Interviewer: The target is a bacterial thioredoxin family protein: MPTPRIELLWWPGCPSHPRAKTMLAEALREHGLDPERIEARQVLTLEEARAEAFVGSPTIRISGVDIAPPDDPTPALTCRLYFDRDGRPGPLPDPRDLRDALDRAISTA

The starting binder is a nanobody: EVQLVESGGGLVQPGGSLTLSCAASGFTSSFYYDAWYRQAPGKKRELVAAIASDGGTIYMDSVKGRFTISRDNAKNSVYLQMNSLRAEDTAVYYCARIDFGPDDEVSWGQGTLVTVSS

Predicted starting complex, target first:
């Protein structure tokens, strides 16, 4: 049974990365997955952002799919503005969207 | 702490224009967005436009091409130019600063009413 691929892409100009990694690790543990499986990758240049289709920091992908797909896919070295399920803005995706993405990935594996 | 004061709301005819202003007081040392939100009666508050401290902009689809967000760093102010106004743009408009620092704070203004009516 393959486990899902877990990617965390981040840009050092955005301070949200450590909290994003903590949130992701917690969700993985809740799903019986090892947080050491997180493939954390730093994005430093616009050329790297284009190659990764990176729209801003942090980006979390489960099995290659962004857990909160962006409306504007333009690559950028910036902080992503996320919205929780109540529409509240913030630096991190809603943890419920992360958990739902993990649930889907595990059930299809 | 950042305080935000909106101005520029009012009554305007369909097809008209308004400029909203938001003056920020206080200092933000981390990356941030300044944003305009709006809330029509009985509806949830929704994002209209946002501008990052590095200049990147975000617009909701229904306002693209009609509204422009901008910032004057010297005045610590953010603006929303609203053109081609429609009845569905009627709402209380709120300025917000979304601070990406460790406390993850959002500061809100008091709101300014925009009414689009013939």
């Amino acid at each position: 049974m393959p486990t899902p691929r877990i990617e965390l892409l981040w840009w050092p100009g955005c301070p949200s990365h450590p909290r994003a990694k903590t949130m992701l690790a917690e969700a993985l543990r809740e799903h019986g997955l090892d947080p050491e499986r997180i493939e954390a990758r730093q994005v430093l240049t616009l050329e790297e952002a284009r190659a990764e289709a990176f729209v801003g920091s942090p980006t979390i992908r489960i099995s290659g799919v962004d857990i909160a797909p962006p409306d504007d896919p333009t690559p950028a070295l910036t902080c992503r503005l996320y919205f929780d399920r109540d529409g509240r803005p913030g630096p991190l995706p809603d943890p419920r969207d992360l958990r739902d993405a993990l649930d889907r990935a595990i059930s299809t594996a | 702490e950042v305080q935000l004061v909106e101005s520029g709301g009012g009554l305007v005819q369909p097809g008209g224009s308004l400029t909203l202003s938001c003056a920020a007081s206080g200092f933000t040392s981390s990356f941030y967005y300044d944003a305009w939100y709006r809330q029509a009666p009985g509806k949830k508050r929704e994002l209209v436009a946002a501008i990052a401290s590095d200049g990147g902009t975000i617009y909701m689809d229904s306002v693209k091409g009609r509204f422009t967000i901008s910032r004057d760093n010297a005045k610590n102010s953010v603006y929303l130019q609203m053109n081609s106004l429609r009845a569905e743009d009627t709402a209380v408009y709120y300025c917000a600063r979304i601070d990406f620092g460790p406390d993850d704070e959002v500061s809100w203004g008091q709101g300014t009413l925009v009414t689009v009516s013939s």

Where do they meet?

Designer: Mainly at target Cys79, Leu81, Phe83, Pro89 and Pro91, a largely nonpolar patch of loop and strand, with Pro15 and Arg19 also involved. Numbering runs sequentially along each chain, without an antibody scheme. All structures and outcomes here are computed predictions, not measurements.

Interviewer: Take Phe31Leu, Gly101Ser and Asp104Trp. Binder Phe31 rests on target Cys79, Gly101's backbone hydrogen-bonds to target Arg19, and Asp104 salt-bridges that arginine and touches target Pro91. Where does this variant stand?

Designer: Behind the parent sequence in predicted binding. No reliable pose emerges, and the replacements' effects cannot be separated.

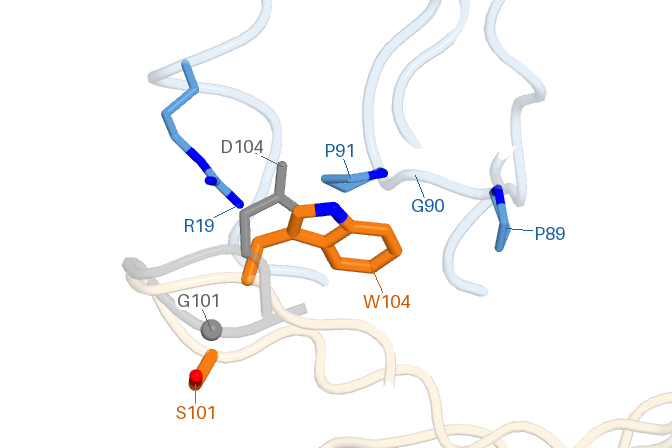
Asp104Trp and Gly101Ser near target Arg19 and Pro91, with old side chains gray, new ones orange and target residues blue. In every panel, a dashed line is a polar contact in that particular model; a bond that most other predictions lack is treated as absent in the text.

Interviewer: Characterise Phe31Val alone, at the contact with target Cys79.

Designer: Greatly impaired predicted binding, with no dependable pose. In this parent sequence, the ring may supply packing that valine cannot.

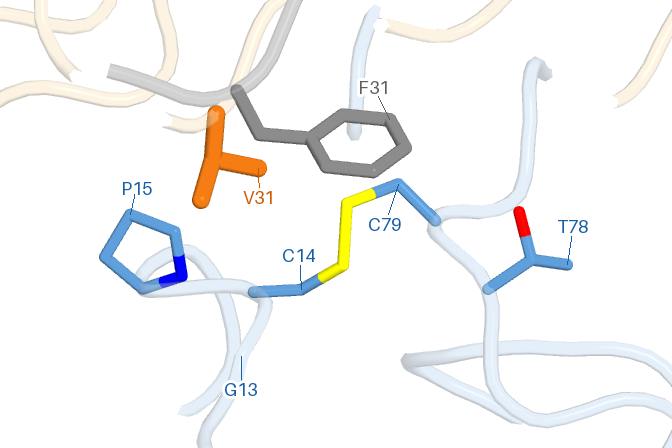
Phe31Val near target Thr78 and Cys79.

Interviewer: Binder Phe100 touches target Pro15, Cys79, Arg80, Leu81 and Pro91, Gly101 bonds to target Arg19, and Val106 meets target Pro89. True or false: Phe100Thr, Gly101Trp and Val106Glu together weaken predicted binding.

Designer: True, by a wide margin. The pose is uncertain, but losing a central ring and putting charge beside proline are plausible costs.

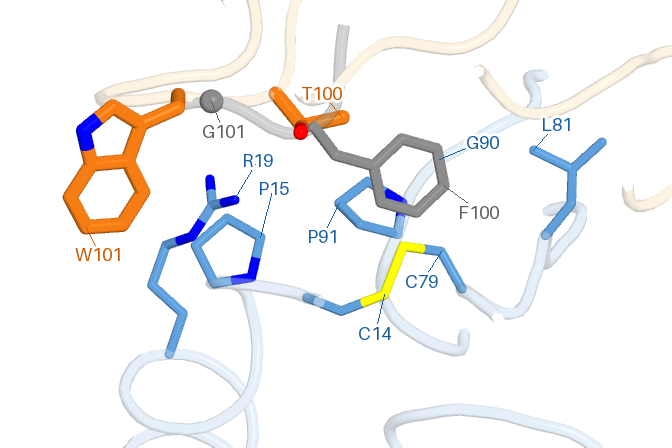
Phe100Thr and Gly101Trp near target Pro15, Arg19 and Leu81.

Interviewer: What do Tyr33Val, Phe100His and Val106Ile do? Binder Tyr33 hydrogen-bonds to the target's Cys79 backbone and lies against its Leu81; the others cover the central patch and target Pro89.

Designer: They loosen the modelled interaction and leave its geometry unclear. Valine lacks tyrosine's hydroxyl, and histidine is more polar than phenylalanine; either could matter.

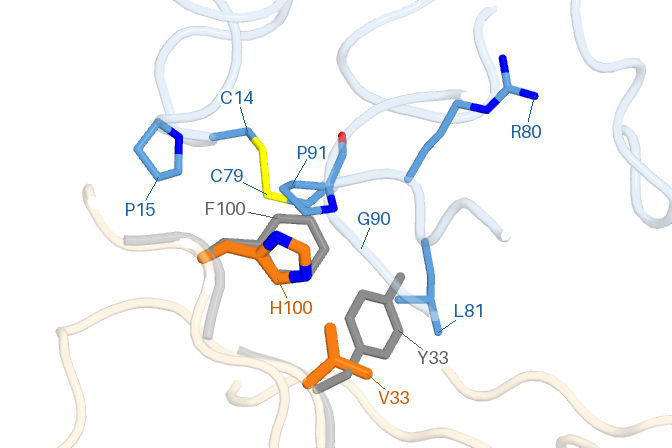
Phe100His and Tyr33Val, overlaid on the earlier pose, near target Cys79 and Leu81.

Interviewer: Phe31Arg, Phe100Tyr and Asp104Arg alter contacts with target Cys79, the central patch and Arg19. A better or worse binder?

Designer: A much worse one, as predicted, with no trustworthy pose. Arginine at 104 might repel target Arg19, though nothing isolates that effect.

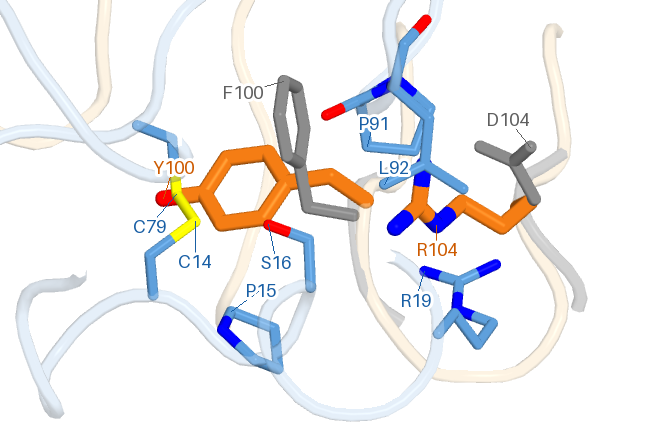
Phe100Tyr and Asp104Arg, overlaid on the earlier pose, near target Pro15 and Arg19.

Interviewer: Binder Ala50 grazes target Leu81, and Asp54 skims target Leu77 and Thr78. Where do Ala50Met and Asp54Asn, with Phe100Ile at the centre, leave us?

Designer: Far behind the parent sequence in the predictions, without a settled pose. Isoleucine keeps position 100 nonpolar, so shape may matter too, but the other replacements could be responsible.

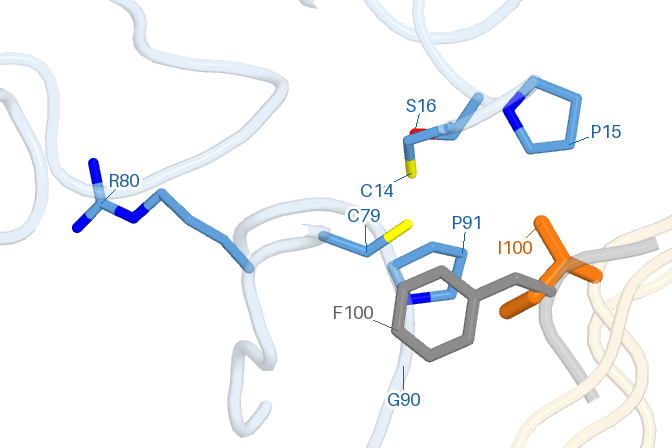
Phe100Ile near target Pro15, Cys79 and Pro91.

Interviewer: Characterise Gly101Asp, where the binder's backbone bonds to target Arg19.

Designer: Impaired predicted binding, despite the nearby positive charge. With no reliable pose, I can only suggest that this binder loop prefers glycine's flexibility or small size.

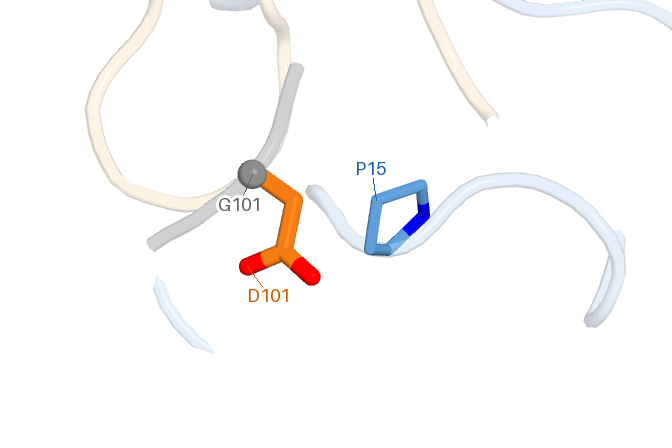
Gly101Asp, overlaid on the earlier pose, near target Pro15.

Interviewer: Binder Ile98 lies against target Leu81 and Pro89, Phe100 covers the centre, and Asp104 pairs with target Arg19. True or false: Ile98Arg, Phe100Tyr and Asp104Pro weaken predicted binding.

Designer: True, greatly. The geometry is unresolved; added polarity on a nonpolar patch, or proline constraining the loop, could contribute.

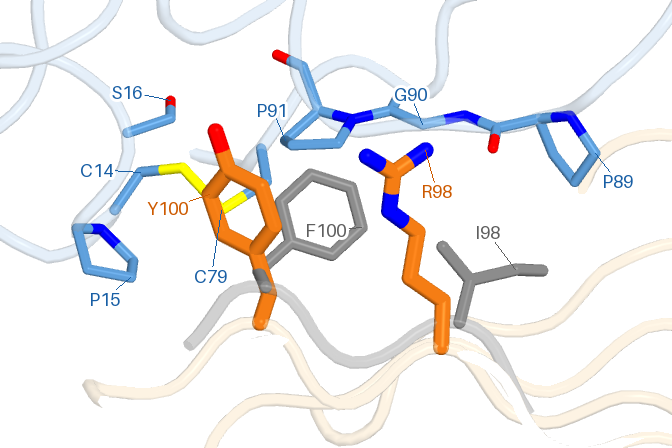
Phe100Tyr and Ile98Arg, overlaid on the earlier pose, near target Cys79 and Pro89.

Interviewer: What does Asp104Phe alone do, given the aspartate's contacts with target Arg19 and Pro91?

Designer: It tightens the predicted interaction and joins the parent sequence. Phe104 lies across target Pro89, Gly90 and Pro91. The salt bridge goes, as does binder Tyr37's contact with target Pro89. Aromatic faces fit well against proline rings, which probably outweighs an ion pair competing with water.

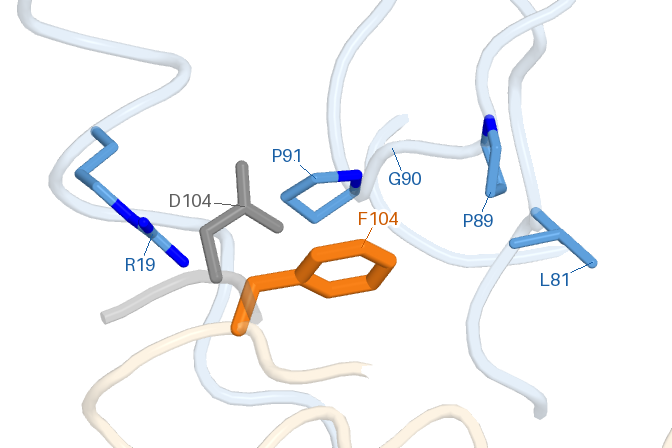
Asp104Phe near target Arg19, Pro89, Gly90 and Pro91.

Interviewer: Consider Tyr33Trp, Asp54Ser and Gly56Thr. Binder Tyr33 engages target Cys79 and Leu81, Asp54 now hydrogen-bonds to target Thr78, and Gly56 has no consistent contact. Better or worse?

Designer: A better predicted binder, so all three carry forward. Trp33 keeps the backbone bond and packing, Ser54 keeps the bond to target Thr78, and Thr56 brushes target Ala76 and Thr78. The broader ring may fit more snugly, but such similar contacts don't explain the gain.

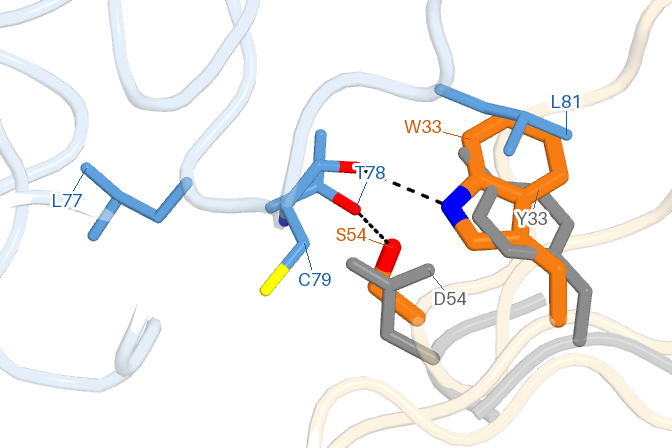
Tyr33Trp and Asp54Ser near target Thr78, Cys79 and Leu81.

Interviewer: Binder Ser54 bonds to target Thr78, Gly101 now grazes target Pro15, and Phe104 covers target Pro89 through Pro91. Where does the Ser54Asp, Gly101Arg and Phe104Leu variant stand?

Designer: Far behind the parent sequence in predicted binding, with no credible pose. Losing the flat ring or crowding the glycine position may be costly.

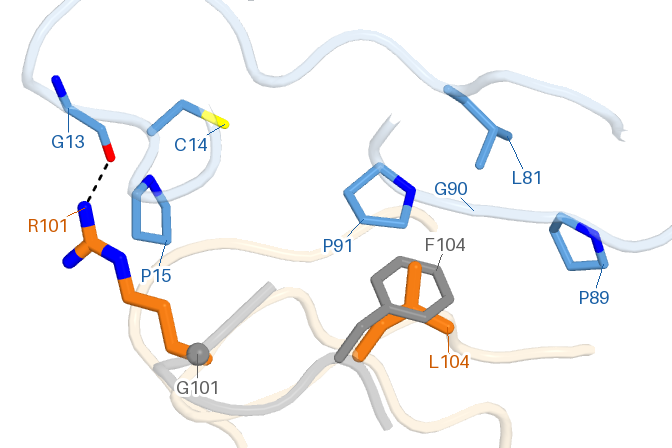
Phe104Leu and Gly101Arg near target Pro15, Pro89 and Pro91.

Interviewer: Characterise Ile58Thr. The isoleucine sits against target Leu81 and Phe83.

Designer: Severely impaired predicted binding. Thr58 only brushes target Asp71, and binder Ser54 loses its bond to target Thr78. Binder Asp61 no longer sits near the like-charged target Asp71, but here that relief apparently cannot offset the lost contacts.

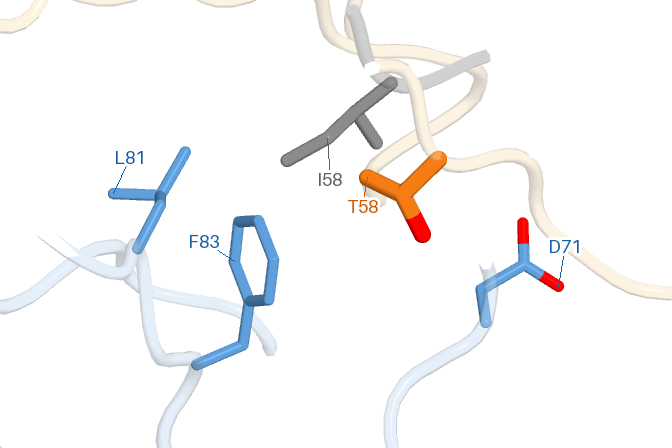
Ile58Thr near target Asp71, Leu81 and Phe83.

Interviewer: Binder Phe31 now touches target Trp11, Thr78 and Cys79, Ser54 bonds to that threonine, and Phe104 covers the target's prolines. True or false: Phe31Leu, Ser54Asp and Phe104Asn weaken predicted binding.

Designer: True, substantially. No pose is dependable, although small, polar asparagine seems a poor substitute for a ring against proline.

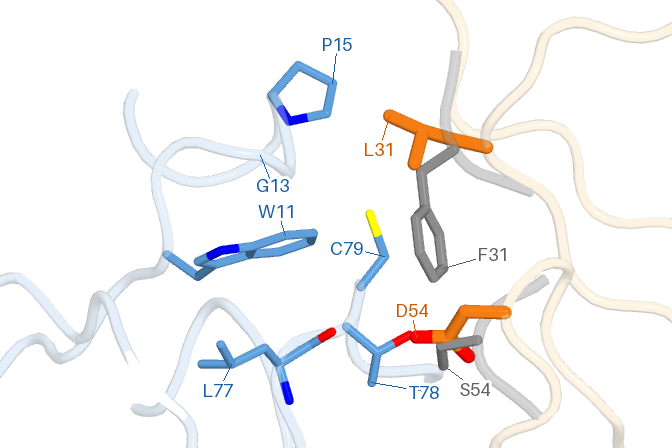
Phe31Leu and Ser54Asp near target Trp11, Thr78 and Cys79.

Interviewer: What do Phe31Val, Ser54Trp and Pro102Asp do? Binder Phe31 and Ser54 have those same contacts, while Pro102 just reaches target Arg19.

Designer: They loosen the modelled interaction sharply. Val31 retains only target Cys79, Trp54 leans on target Thr78 without the hydrogen bond, and Asp102 makes no lasting contact. Binder Ile58 loses target Leu81, and Asp61 leaves target Asp71, suggesting that the binder shifts.

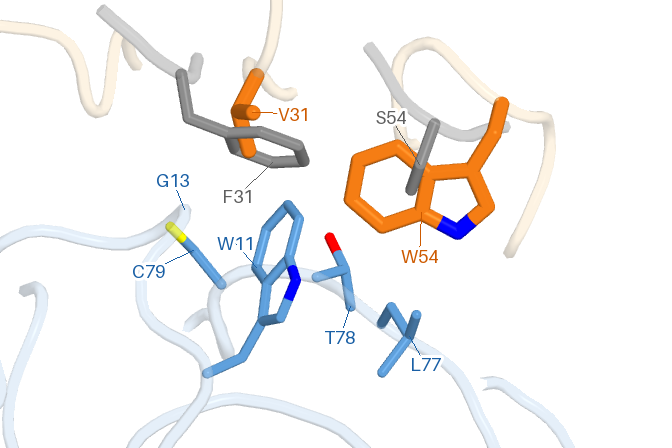
Phe31Val and Ser54Trp near target Trp11, Thr78 and Cys79.

Interviewer: Take Phe31Val, Ile58Thr and Asp103Glu. Binder Phe31 meets target Trp11, Thr78 and Cys79, Ile58 meets target Leu81 and Phe83, and Asp103 has no regular partner. Better or worse?

Designer: Neither; predicted binding is comparable, and the parent sequence stays. Val31 touches target Trp11 and Cys79, Thr58 hydrogen-bonds to target Asp71, and Glu103 remains free. Binder Ser54's bond and Asp61's like-charge encounter both disappear. The new hydrogen bond may compensate, since Ile58Thr alone lacks it.

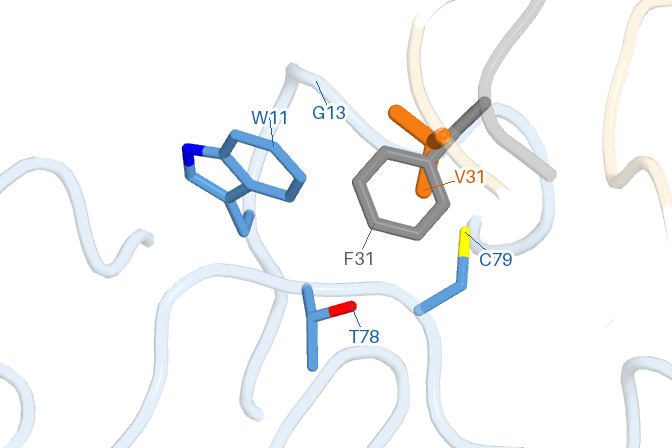
Phe31Val near target Trp11 and Cys79.

Interviewer: Where does the Phe31Val, Ser53Leu and Val106Ile variant stand? Binder Phe31 has the same partners, Ser53 has no stable contact, and Val106 skims target Pro89.

Designer: Ahead of the parent sequence in predicted binding, so all three are kept. Val31 touches target Cys79, Leu53 finds no steady partner, and Ile106 still skims target Pro89. Binder Phe104 gains target Leu81, while Ser54 loses its hydrogen bond. A subtle repositioning may help, but no single replacement can take the credit.

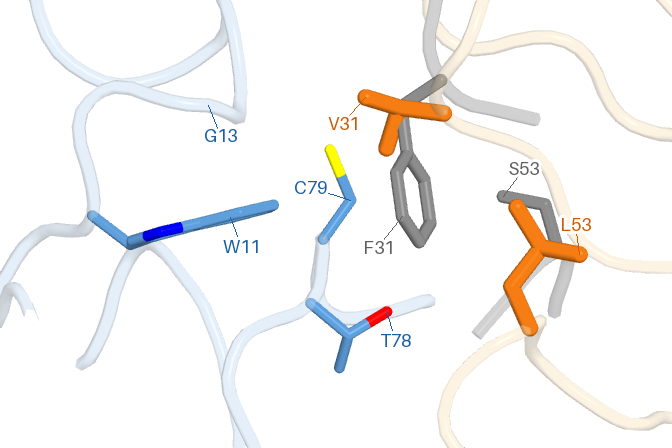
Phe31Val and Ser53Leu near target Trp11, Thr78 and Cys79.

Interviewer: Which design is best overall?

Designer: That variant, predicted to bind far better than the start: EVQLVESGGGLVQPGGSLTLSCAASGFTSSVYWDAWYRQAPGKKRELVAAIALSGTTIYMDSVKGRFTISRDNAKNSVYLQMNSLRAEDTAVYYCARIDFGPDFEISWGQGTLVTVSS

It carries Phe31Val, Tyr33Trp, Ser53Leu, Asp54Ser, Gly56Thr, Asp104Phe and Val106Ile, and its interface is modelled with confidence.

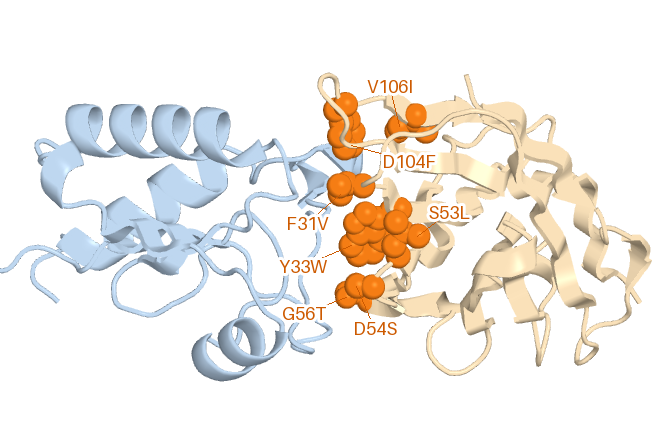
The final complex, with the target pale blue, the binder pale orange and side chains that differ from the start as orange spheres.

Interviewer: What does this target want from a binder?

Designer: The predictions favor aromatic and aliphatic cover from target Cys79 to Pro91. Binder Phe100 takes the centre, Phe104 lies on the prolines, and Trp33 combines packing with a hydrogen bond to the target's Cys79 backbone. Nonpolar binder Leu47, Ile58 and Ile98 between them cover target Leu81 and Phe83, while binder Lys64 salt-bridges target Asp71. Position 31 offers a nonpolar contact to target Cys79, though valine's success there depends on the accompanying sequence.

They also favor keeping binder Gly101, and avoiding a polar residue at 58 without a compensating bond. Replacing Phe100 or Phe104 looks risky: every such variant fares worse, although each carries other replacements too.